Side-chain swaps in a minibinder against fumarate hydratase

A leucine at the end of an Ile-Gly-Gly-Leu loop is the most distinctive residue of this site on the target, the aerobic class I fumarate hydratase from the Terrabacteria group. The structures and binding effects described here came from a predictive model and are presumably fair guesses, but none was measured.

Target sequence: MIEINTPFNENILSNLKPFDRVLITGIIYMARDQAHKKMKEEGIPFNIKGQCIYHCGPSEARDNMIIGSAGPTSSYRMNAYMPYLFDKGLKAFIGKGKVEDSVIESMIRNKCVYFGAIGGLGAKLSKCIKKQNIIAYENLGTEALREIYVEKFPAIVIINSNGESIYERDRDNNE

Starting binder, 67 residues: DDPGFQFSPDMQVQLELYKMLYPDDTDEESQFLFDYAEARLSEREIRNFRRHMRREYGRDFERRYRR

Here is the predicted structure of the unmutated complex.
Amino acid sequence: MIEINTPFNENILSNLKPFDRVLITGIIYMARDQAHKKMKEEGIPFNIKGQCIYHCGPSEARDNMIIGSAGPTSSYRMNAYMPYLFDKGLKAFIGKGKVEDSVIESMIRNKCVYFGAIGGLGAKLSKCIKKQNIIAYENLGTEALREIYVEKFPAIVIINSNGESIYERDRDNNE
Amino acid sequence: DDPGFQFSPDMQVQLELYKMLYPDDTDEESQFLFDYAEARLSEREIRNFRRHMRREYGRDFERRYRR
Repeated sequence: MIEINTPFNENILSNLKPFDRVLITGIIYMARDQAHKKMKEEGIPFNIKGQCIYHCGPSEARDNMIIGSAGPTSSYRMNAYMPYLFDKGLKAFIGKGKVEDSVIESMIRNKCVYFGAIGGLGAKLSKCIKKQNIIAYENLGTEALREIYVEKFPAIVIINSNGESIYERDRDNNE
Repeated sequence: DDPGFQFSPDMQVQLELYKMLYPDDTDEESQFLFDYAEARLSEREIRNFRRHMRREYGRDFERRYRR
């Protein structure tokens, strides 16, 4: 497993390959649909350069937990916003599912990485989140923009900074 | 980390993430994979998955069967 720390730069990300297992430590940002819309419409309310966005809206926290269940949401709903954010300096996002070719093209030009996180075990994943703070859009509730501190957050490279993808395999009819 | 059975890429990722969270849970790993597969796979895909699981764990089956 590869341990990486935020904020990211090209040197940290450039050697990652599809299916590489990583443990992420540092500050990342938690956002989904409405927070992405607001960032594009109203401006990005944090220093985005080198940062990572986790596509998630957590459930309500229970006793003795910092944050509720924090499994990923489908990244395809944020596709329209991702090229803009990458062009502003975002280096990575965490989610699940496929993304459109326009997102992949913007990742290649900006040397960004897409990571996958576990679904269905969001409570276990929440224990990697050591601190959280709502930094914008508090009225959106679970969709508020959050800054979170994670330690050894488990993720897998879905698409690397060269556009290599888990969805593209060495098979007879693909090269 | 080389897959022996050809799960979909999404399922392969989820399995590897599960192993990262529960590195010592080999029996629970099998149960997680069965539960995940039954929720997401077609009938044909489930047959392929069950064949893979028998191959992966068949050593224990043959010991029990011969006793």

The binder's first helix laid Val13, Leu17, Met20 and Leu21 across a hydrophobic target surface that included Ile118, Pro154, Ile156 and Ile158. Its second helix lay by the target loop running from Ile118 to Leu121. Each step was compared with the baseline, meaning the best design up to that point.

Step 1, V13I/Y22F, left predicted binding about the same. In the first helix, Val13 had touched target Phe19, Ile156 and Ile158, whereas isoleucine met Ile158, Ile166 and Tyr167. Binder Phe22 rested on target Lys124 as the tyrosine had. The pair seemed to trade one set of nonpolar contacts for another and was not kept.

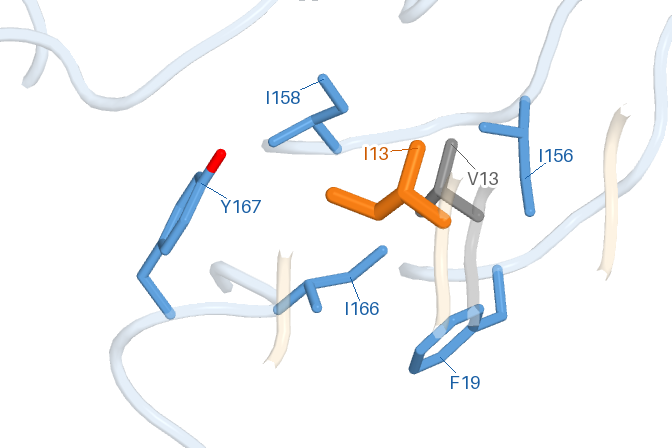
V13I, with the old side chain in gray, the new one in orange, and target Phe19, Ile156, Ile158, Ile166 and Tyr167 in blue. Each close-up shows one of several predicted models, with close polar atoms joined by dashes; the discussion ignores those that don't recur across predictions.

Step 2, Q14H, was predicted to weaken binding. From the first helix, Gln14 had hydrogen-bonded to the backbone of target Ala117 and Gly119 while lying against Ile118. The variant could not be placed reliably, so I could only infer that the shorter, stiffer histidine failed to reproduce the amide's geometry. Glutamine stayed.

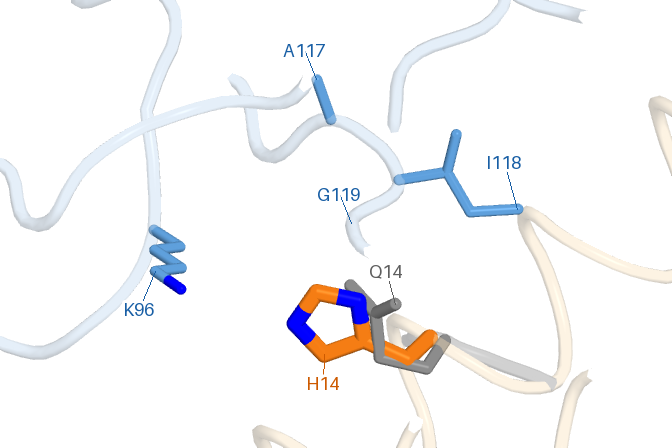
Q14H with target Lys96, Ala117, Ile118 and Gly119.

In step 3, P23A gave a predicted loss and was dropped. Binder Pro23, near the end of the first helix, had no persistent contact with the target, and the variant had no dependable pose. The contacts did not explain this result, although proline may have helped shape the turn out of the helix.

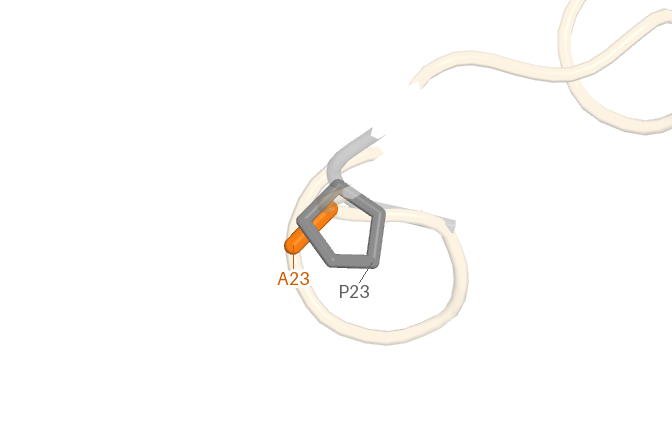
P23A, with no target residue near enough to be drawn.

The M20Q/L21P variant of step 4 was predicted to bind worse and was set aside. Binder Met20 had covered target Met1, Arg21, Leu23 and Pro154, while binder Leu21 met target Ile118, Lys124 and Pro154. No convincing complex emerged afterward. Glutamine is polar for such a patch and proline tends to break a helix, so either swap could have been responsible.

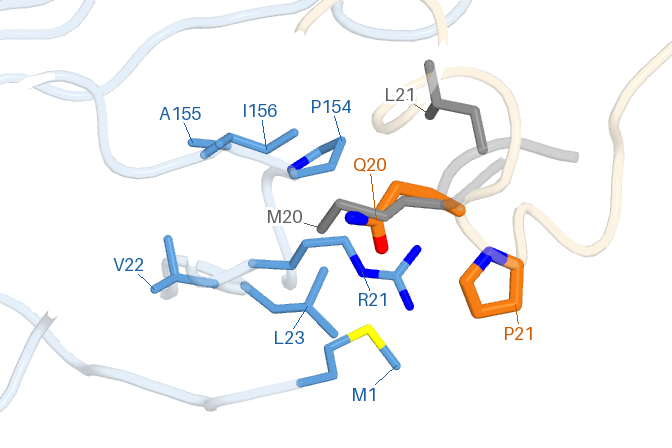
M20Q/L21P with target residues including Met1, Arg21, Leu23 and Pro154.

Step 5 introduced E16W, which was expected to make a weaker binder. Glu16, in the first helix, had formed a salt bridge with target Arg21 and leaned on Ile156. Tryptophan removed the charge and added a bulky ring, and the binder's placement became uncertain. The swap was discarded.

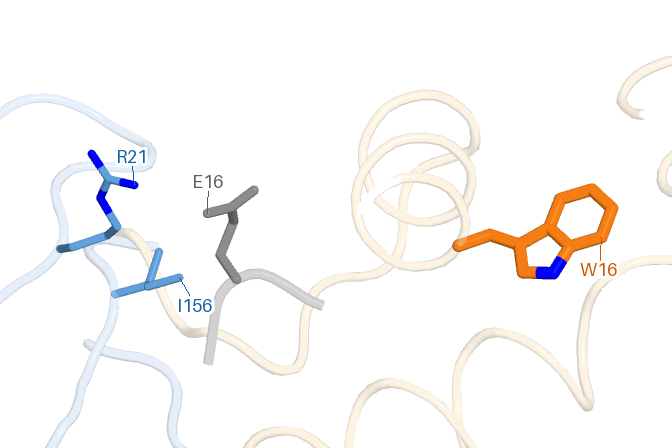
E16W laid onto the earlier design's pose, with target Arg21 and Ile156.

E16A, in step 6, was also a predicted loss, again without a trustworthy pose. Since a small neutral side chain fared poorly as well as a large one, crowding alone was an unlikely explanation. The shared defect was probably the missing salt bridge to target Arg21, and the baseline kept its glutamate.

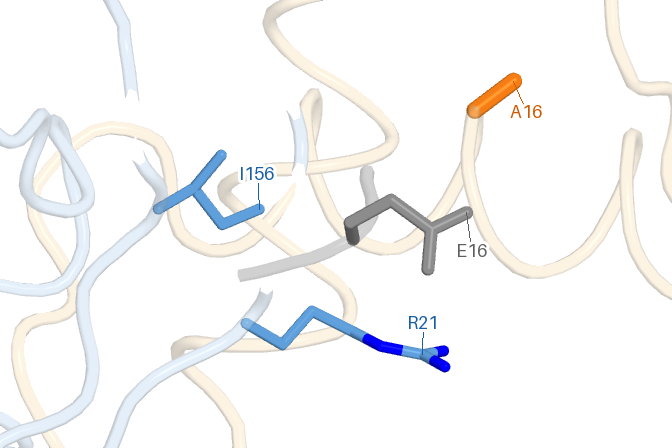
E16A laid onto the earlier design's pose, with target Arg21 and Ile156.

Step 7 made Y22F alone, with no appreciable change in predicted binding. The binder's ring still lay against target Lys124 and now reached Leu121 too. The hydroxyl appeared dispensable, but the added contact brought no evident benefit, so the starting design remained the baseline.

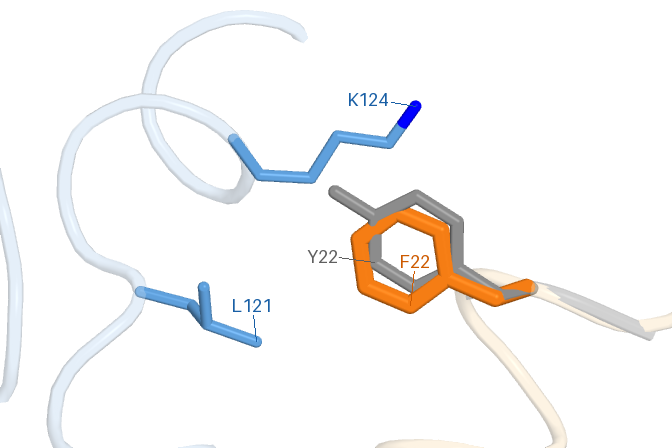
Y22F with target Leu121 and Lys124.

Step 8, D10E/D25L, was predicted to strengthen binding. Glu10, in the first helix, kept the aspartate's hydrogen bond and packing with target Tyr167. Position 25, in the binder's loop, had no consistent target contact before or after, though the backbone of binder Leu21 gained a hydrogen bond to target Lys124. A local adjustment near the helix end may have helped, but neither swap could be credited alone. Both entered the baseline.

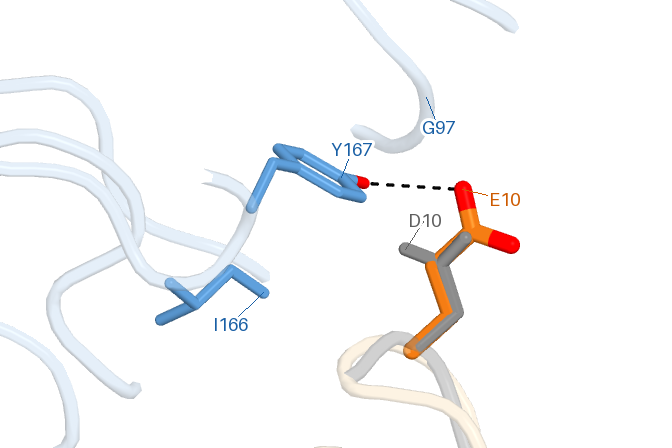
D10E with target Gly97, Ile166 and Tyr167.

With F32A in step 9, the design was predicted to bind better. Phe32, in the second helix, had rested on target Leu121, whereas alanine only grazed Gly120 and Leu121, and the binder shifted. Binder Gln12 gained a hydrogen bond to target Asp170, and binder Gln14 and Glu16 picked up target Gly119 and Phe19, respectively. In exchange, binder Glu10 lost its hydrogen bond to target Tyr167, and binder Pro9 and Val13 left target Ile166 and Phe19, respectively. Removing the ring perhaps let the helices settle more favorably. Ala32 was carried forward.

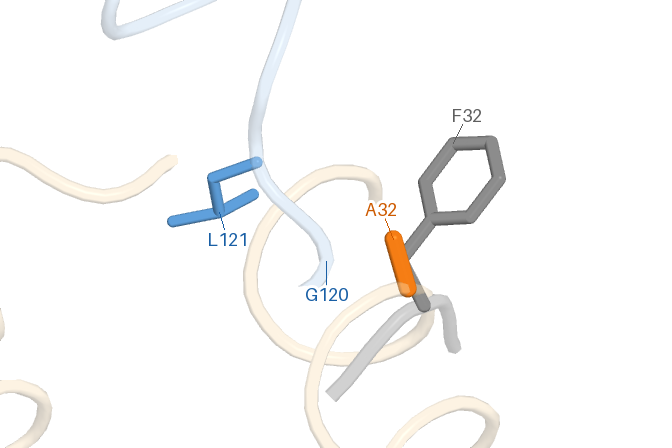
F32A with target Gly120 and Leu121.

Step 10, Y36D, was predicted to weaken binding and was not adopted. Tyr36, in the second helix, had hydrogen-bonded to target Lys96 and covered Gly119 and Gly120, while aspartate reached only Gly120. Among other changes, binder Glu29 gained a salt bridge to target Lys127, but the backbone of binder Asp24 lost its hydrogen bond to target Lys124. Glycines leave backbone exposed for a flat ring to lie on, and the short acid probably covered it less well in this setting.

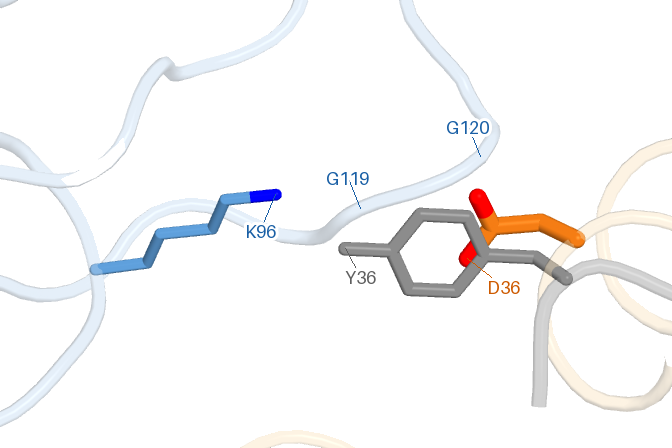
Y36D with target Lys96, Gly119 and Gly120.

In step 11, Y36A produced a large predicted loss, and no well-defined binding position was found. Alanine could supply neither a side-chain hydrogen bond to target Lys96 nor much cover for the glycines. Aspartate may have fared less badly because it offered a little more reach and a charge complementary to the lysine. Binder Tyr36 stayed.

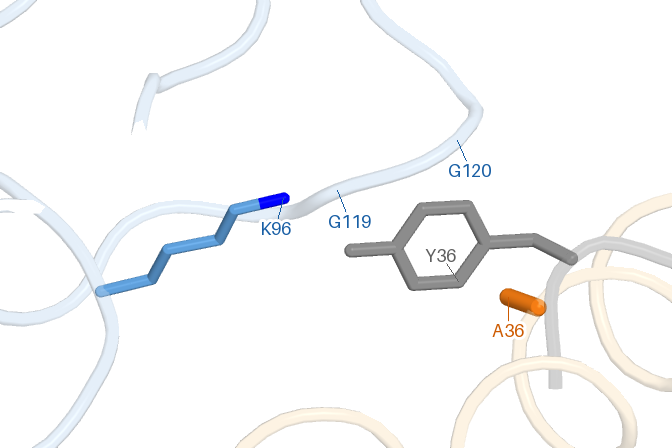
Y36A with target Lys96, Gly119 and Gly120.

A32Q, in step 12, was predicted to be roughly neutral. Like the alanine, the binder's glutamine only brushed target Gly120 and Leu121. The position evidently did not have to be tiny, which suggested that the earlier drawback had been phenylalanine's rigid bulk. The baseline retained alanine.

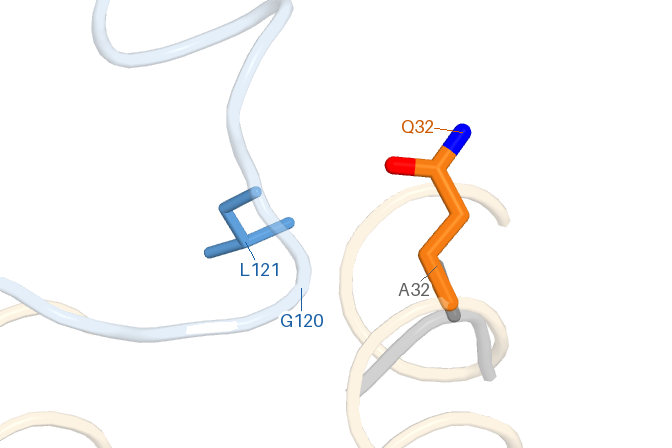
A32Q with target Gly120 and Leu121.

Step 13 brought L33F, and the result was expected to be a stronger binder. Leu33, in the second helix, had touched target Ile118, Gly120 and Leu121, while phenylalanine met only Ile118. Binder Gln14 regained a hydrogen bond to the backbone of target Ala117, though it lost its packing on Gly119. Binder Leu25 reached target Leu121, and the bond from binder Gln12 to target Asp170 disappeared. The ring may have seated its neighbors better around the target loop. This became the baseline.

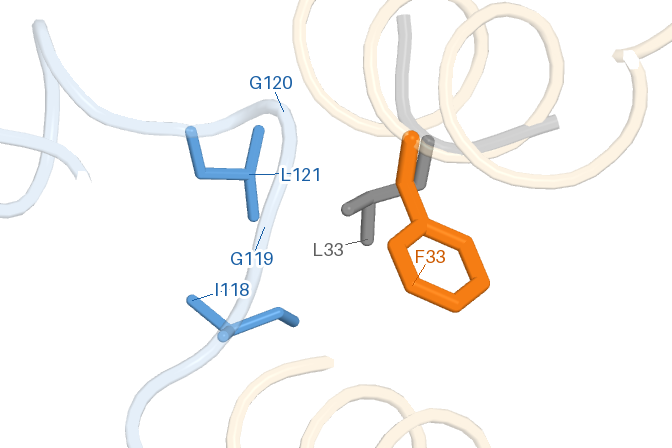
L33F with target Ile118, Gly119, Gly120 and Leu121.

Step 14 applied Y36D to this baseline, and predicted binding was about unchanged. Binder Asp36 lacked the hydrogen bond to target Lys96 but this time held Gly119 as well as Gly120. Among other shifts, binder Glu10 recovered its hydrogen bond to target Tyr167, and binder Lys19 no longer sat near the like-charged target Arg21. The cost of losing tyrosine thus seemed to depend on binder residue 33, the only difference from step 10. The swap was not kept.

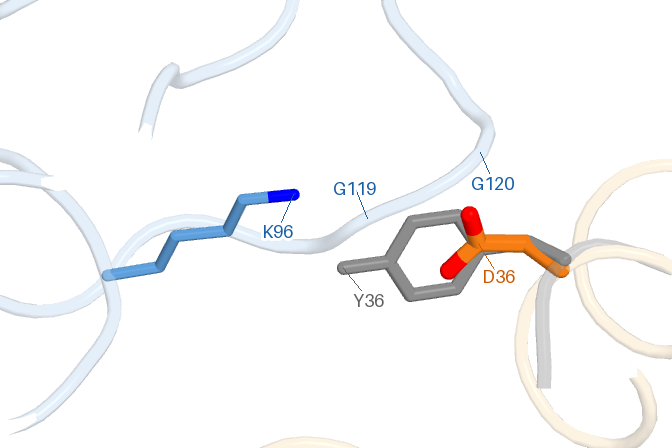
Y36D beside target Lys96, Gly119 and Gly120.

V13D, in step 15, was predicted to bind far worse and was rejected. The binder's aspartate lay against target Ile158 and Ile166 just as valine had. A carboxylate pressed against isoleucines gives up water without receiving a polar partner, which was the likely penalty. That reading also fitted the tolerance of isoleucine in step 1.

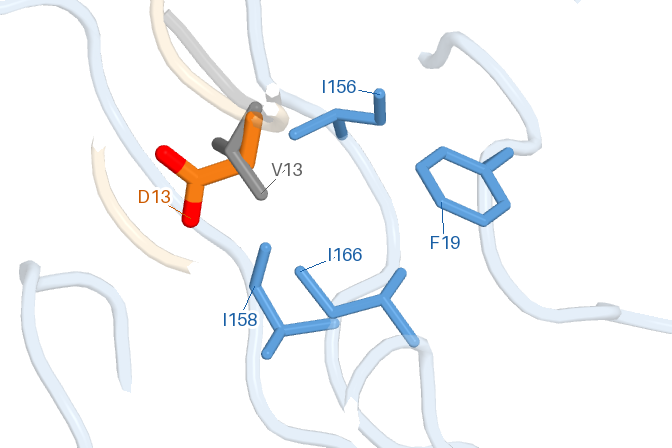
V13D with target Phe19, Ile156, Ile158 and Ile166.

Step 16 combined P9Y/R40E, with little predicted effect. Pro9, early in the first helix, had touched target Ile166, Tyr167 and Asp170, and tyrosine kept only Tyr167. Arg40, in the second helix, had been close to the positive charge of target Lys96, whereas glutamate made no lasting contact. Relief of repulsion might have offset lost packing, or neither may have mattered much. The baseline stood.

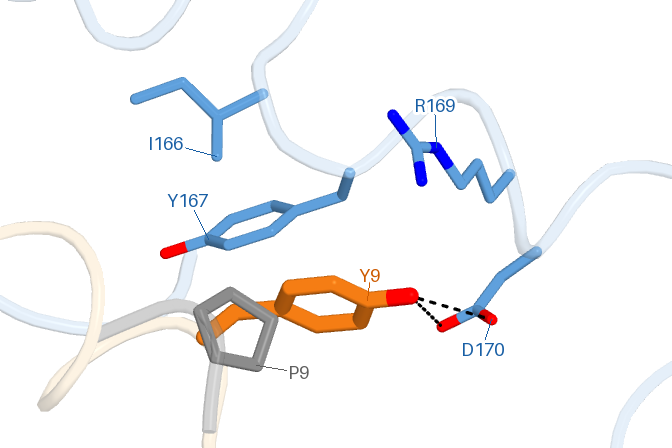
P9Y with target Ile166, Tyr167, Arg169 and Asp170.

In step 17, L17Y was predicted to weaken binding greatly. Leu17, midway along the first helix, had nestled against target Ala117, Ile118, Ala155 and Ile156. Tyrosine kept these, added Leu121 and Pro154, and hydrogen-bonded to the Pro154 backbone. However, binder Gln14 lost its hydrogen bonds to the backbone of target Ala117 and Gly119. The larger ring probably wedged the helix out of position, at a cost its new contacts could not repay. Leucine was retained.

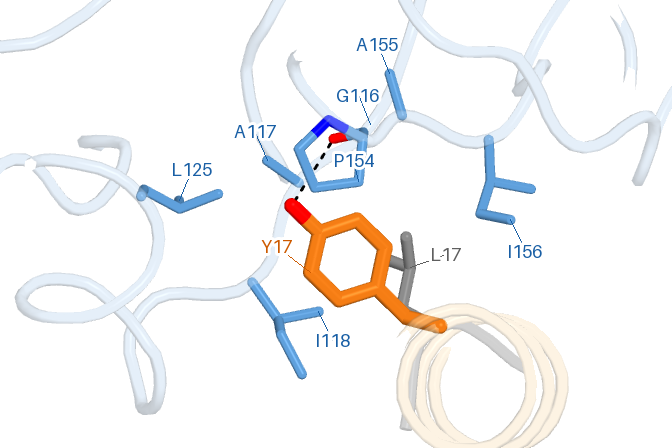
L17Y with target residues including Ala117, Ile118, Pro154, Ala155 and Ile156.

Step 18, P9L, made no clear difference to predicted binding and was not carried forward. Leucine kept target Tyr167 but gave up Ile166 and Asp170, while binder Leu17 gained target Gly116 and binder Phe33 gained target Leu121. Together with step 16, this suggested a permissive position at the edge of the interface.

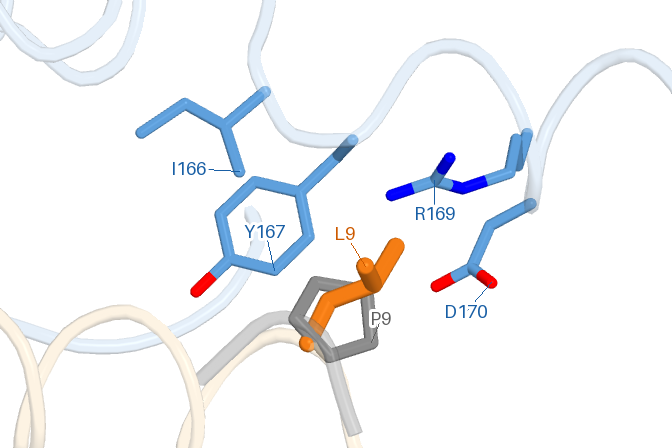
P9L with target Ile166, Tyr167, Arg169 and Asp170.

The best design overall was that of step 13, carrying D10E/D25L/F32A/L33F. It was predicted to bind far better than the start, and its interface was modelled with confidence.

Final sequence: DDPGFQFSPEMQVQLELYKMLYPDLTDEESQAFFDYAEARLSEREIRNFRRHMRREYGRDFERRYRR

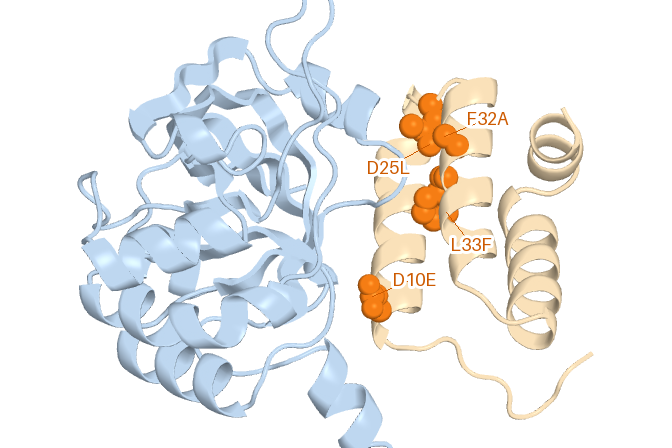
The whole final complex, with the target in pale blue, the binder in pale orange and the side chains that differ from the start as orange spheres.

Against this target, the predictions favored a first helix with a closely fitted hydrophobic face. That meant valine or a similar residue at binder position 13 against target Ile158 and Ile166, and leucine at 17 between target Ile118 and Ile156. Binder Met20 and Leu21 completed that face around target Pro154, though they were only changed together. The favored polar anchors were binder Gln14, reaching the backbone of target Ala117 and Gly119, and binder Glu16, paired with target Arg21.

On the binder's second helix, the predictions favored alanine or glutamine at 32, phenylalanine at 33 against target Ile118, and tyrosine at 36 over the target's glycines, with aspartate a match only alongside Phe33. Binder Glu10 and Leu25 were favored as a pair and Pro23 was worth keeping, while positions 9 and 22 tolerated the alternatives tried. The binder changes to avoid, on these predictions, were an acid at 13, histidine at 14, loss of the acid at 16, a bulky ring at 17 or 32, glutamine at 20 combined with proline at 21, and alanine at 36.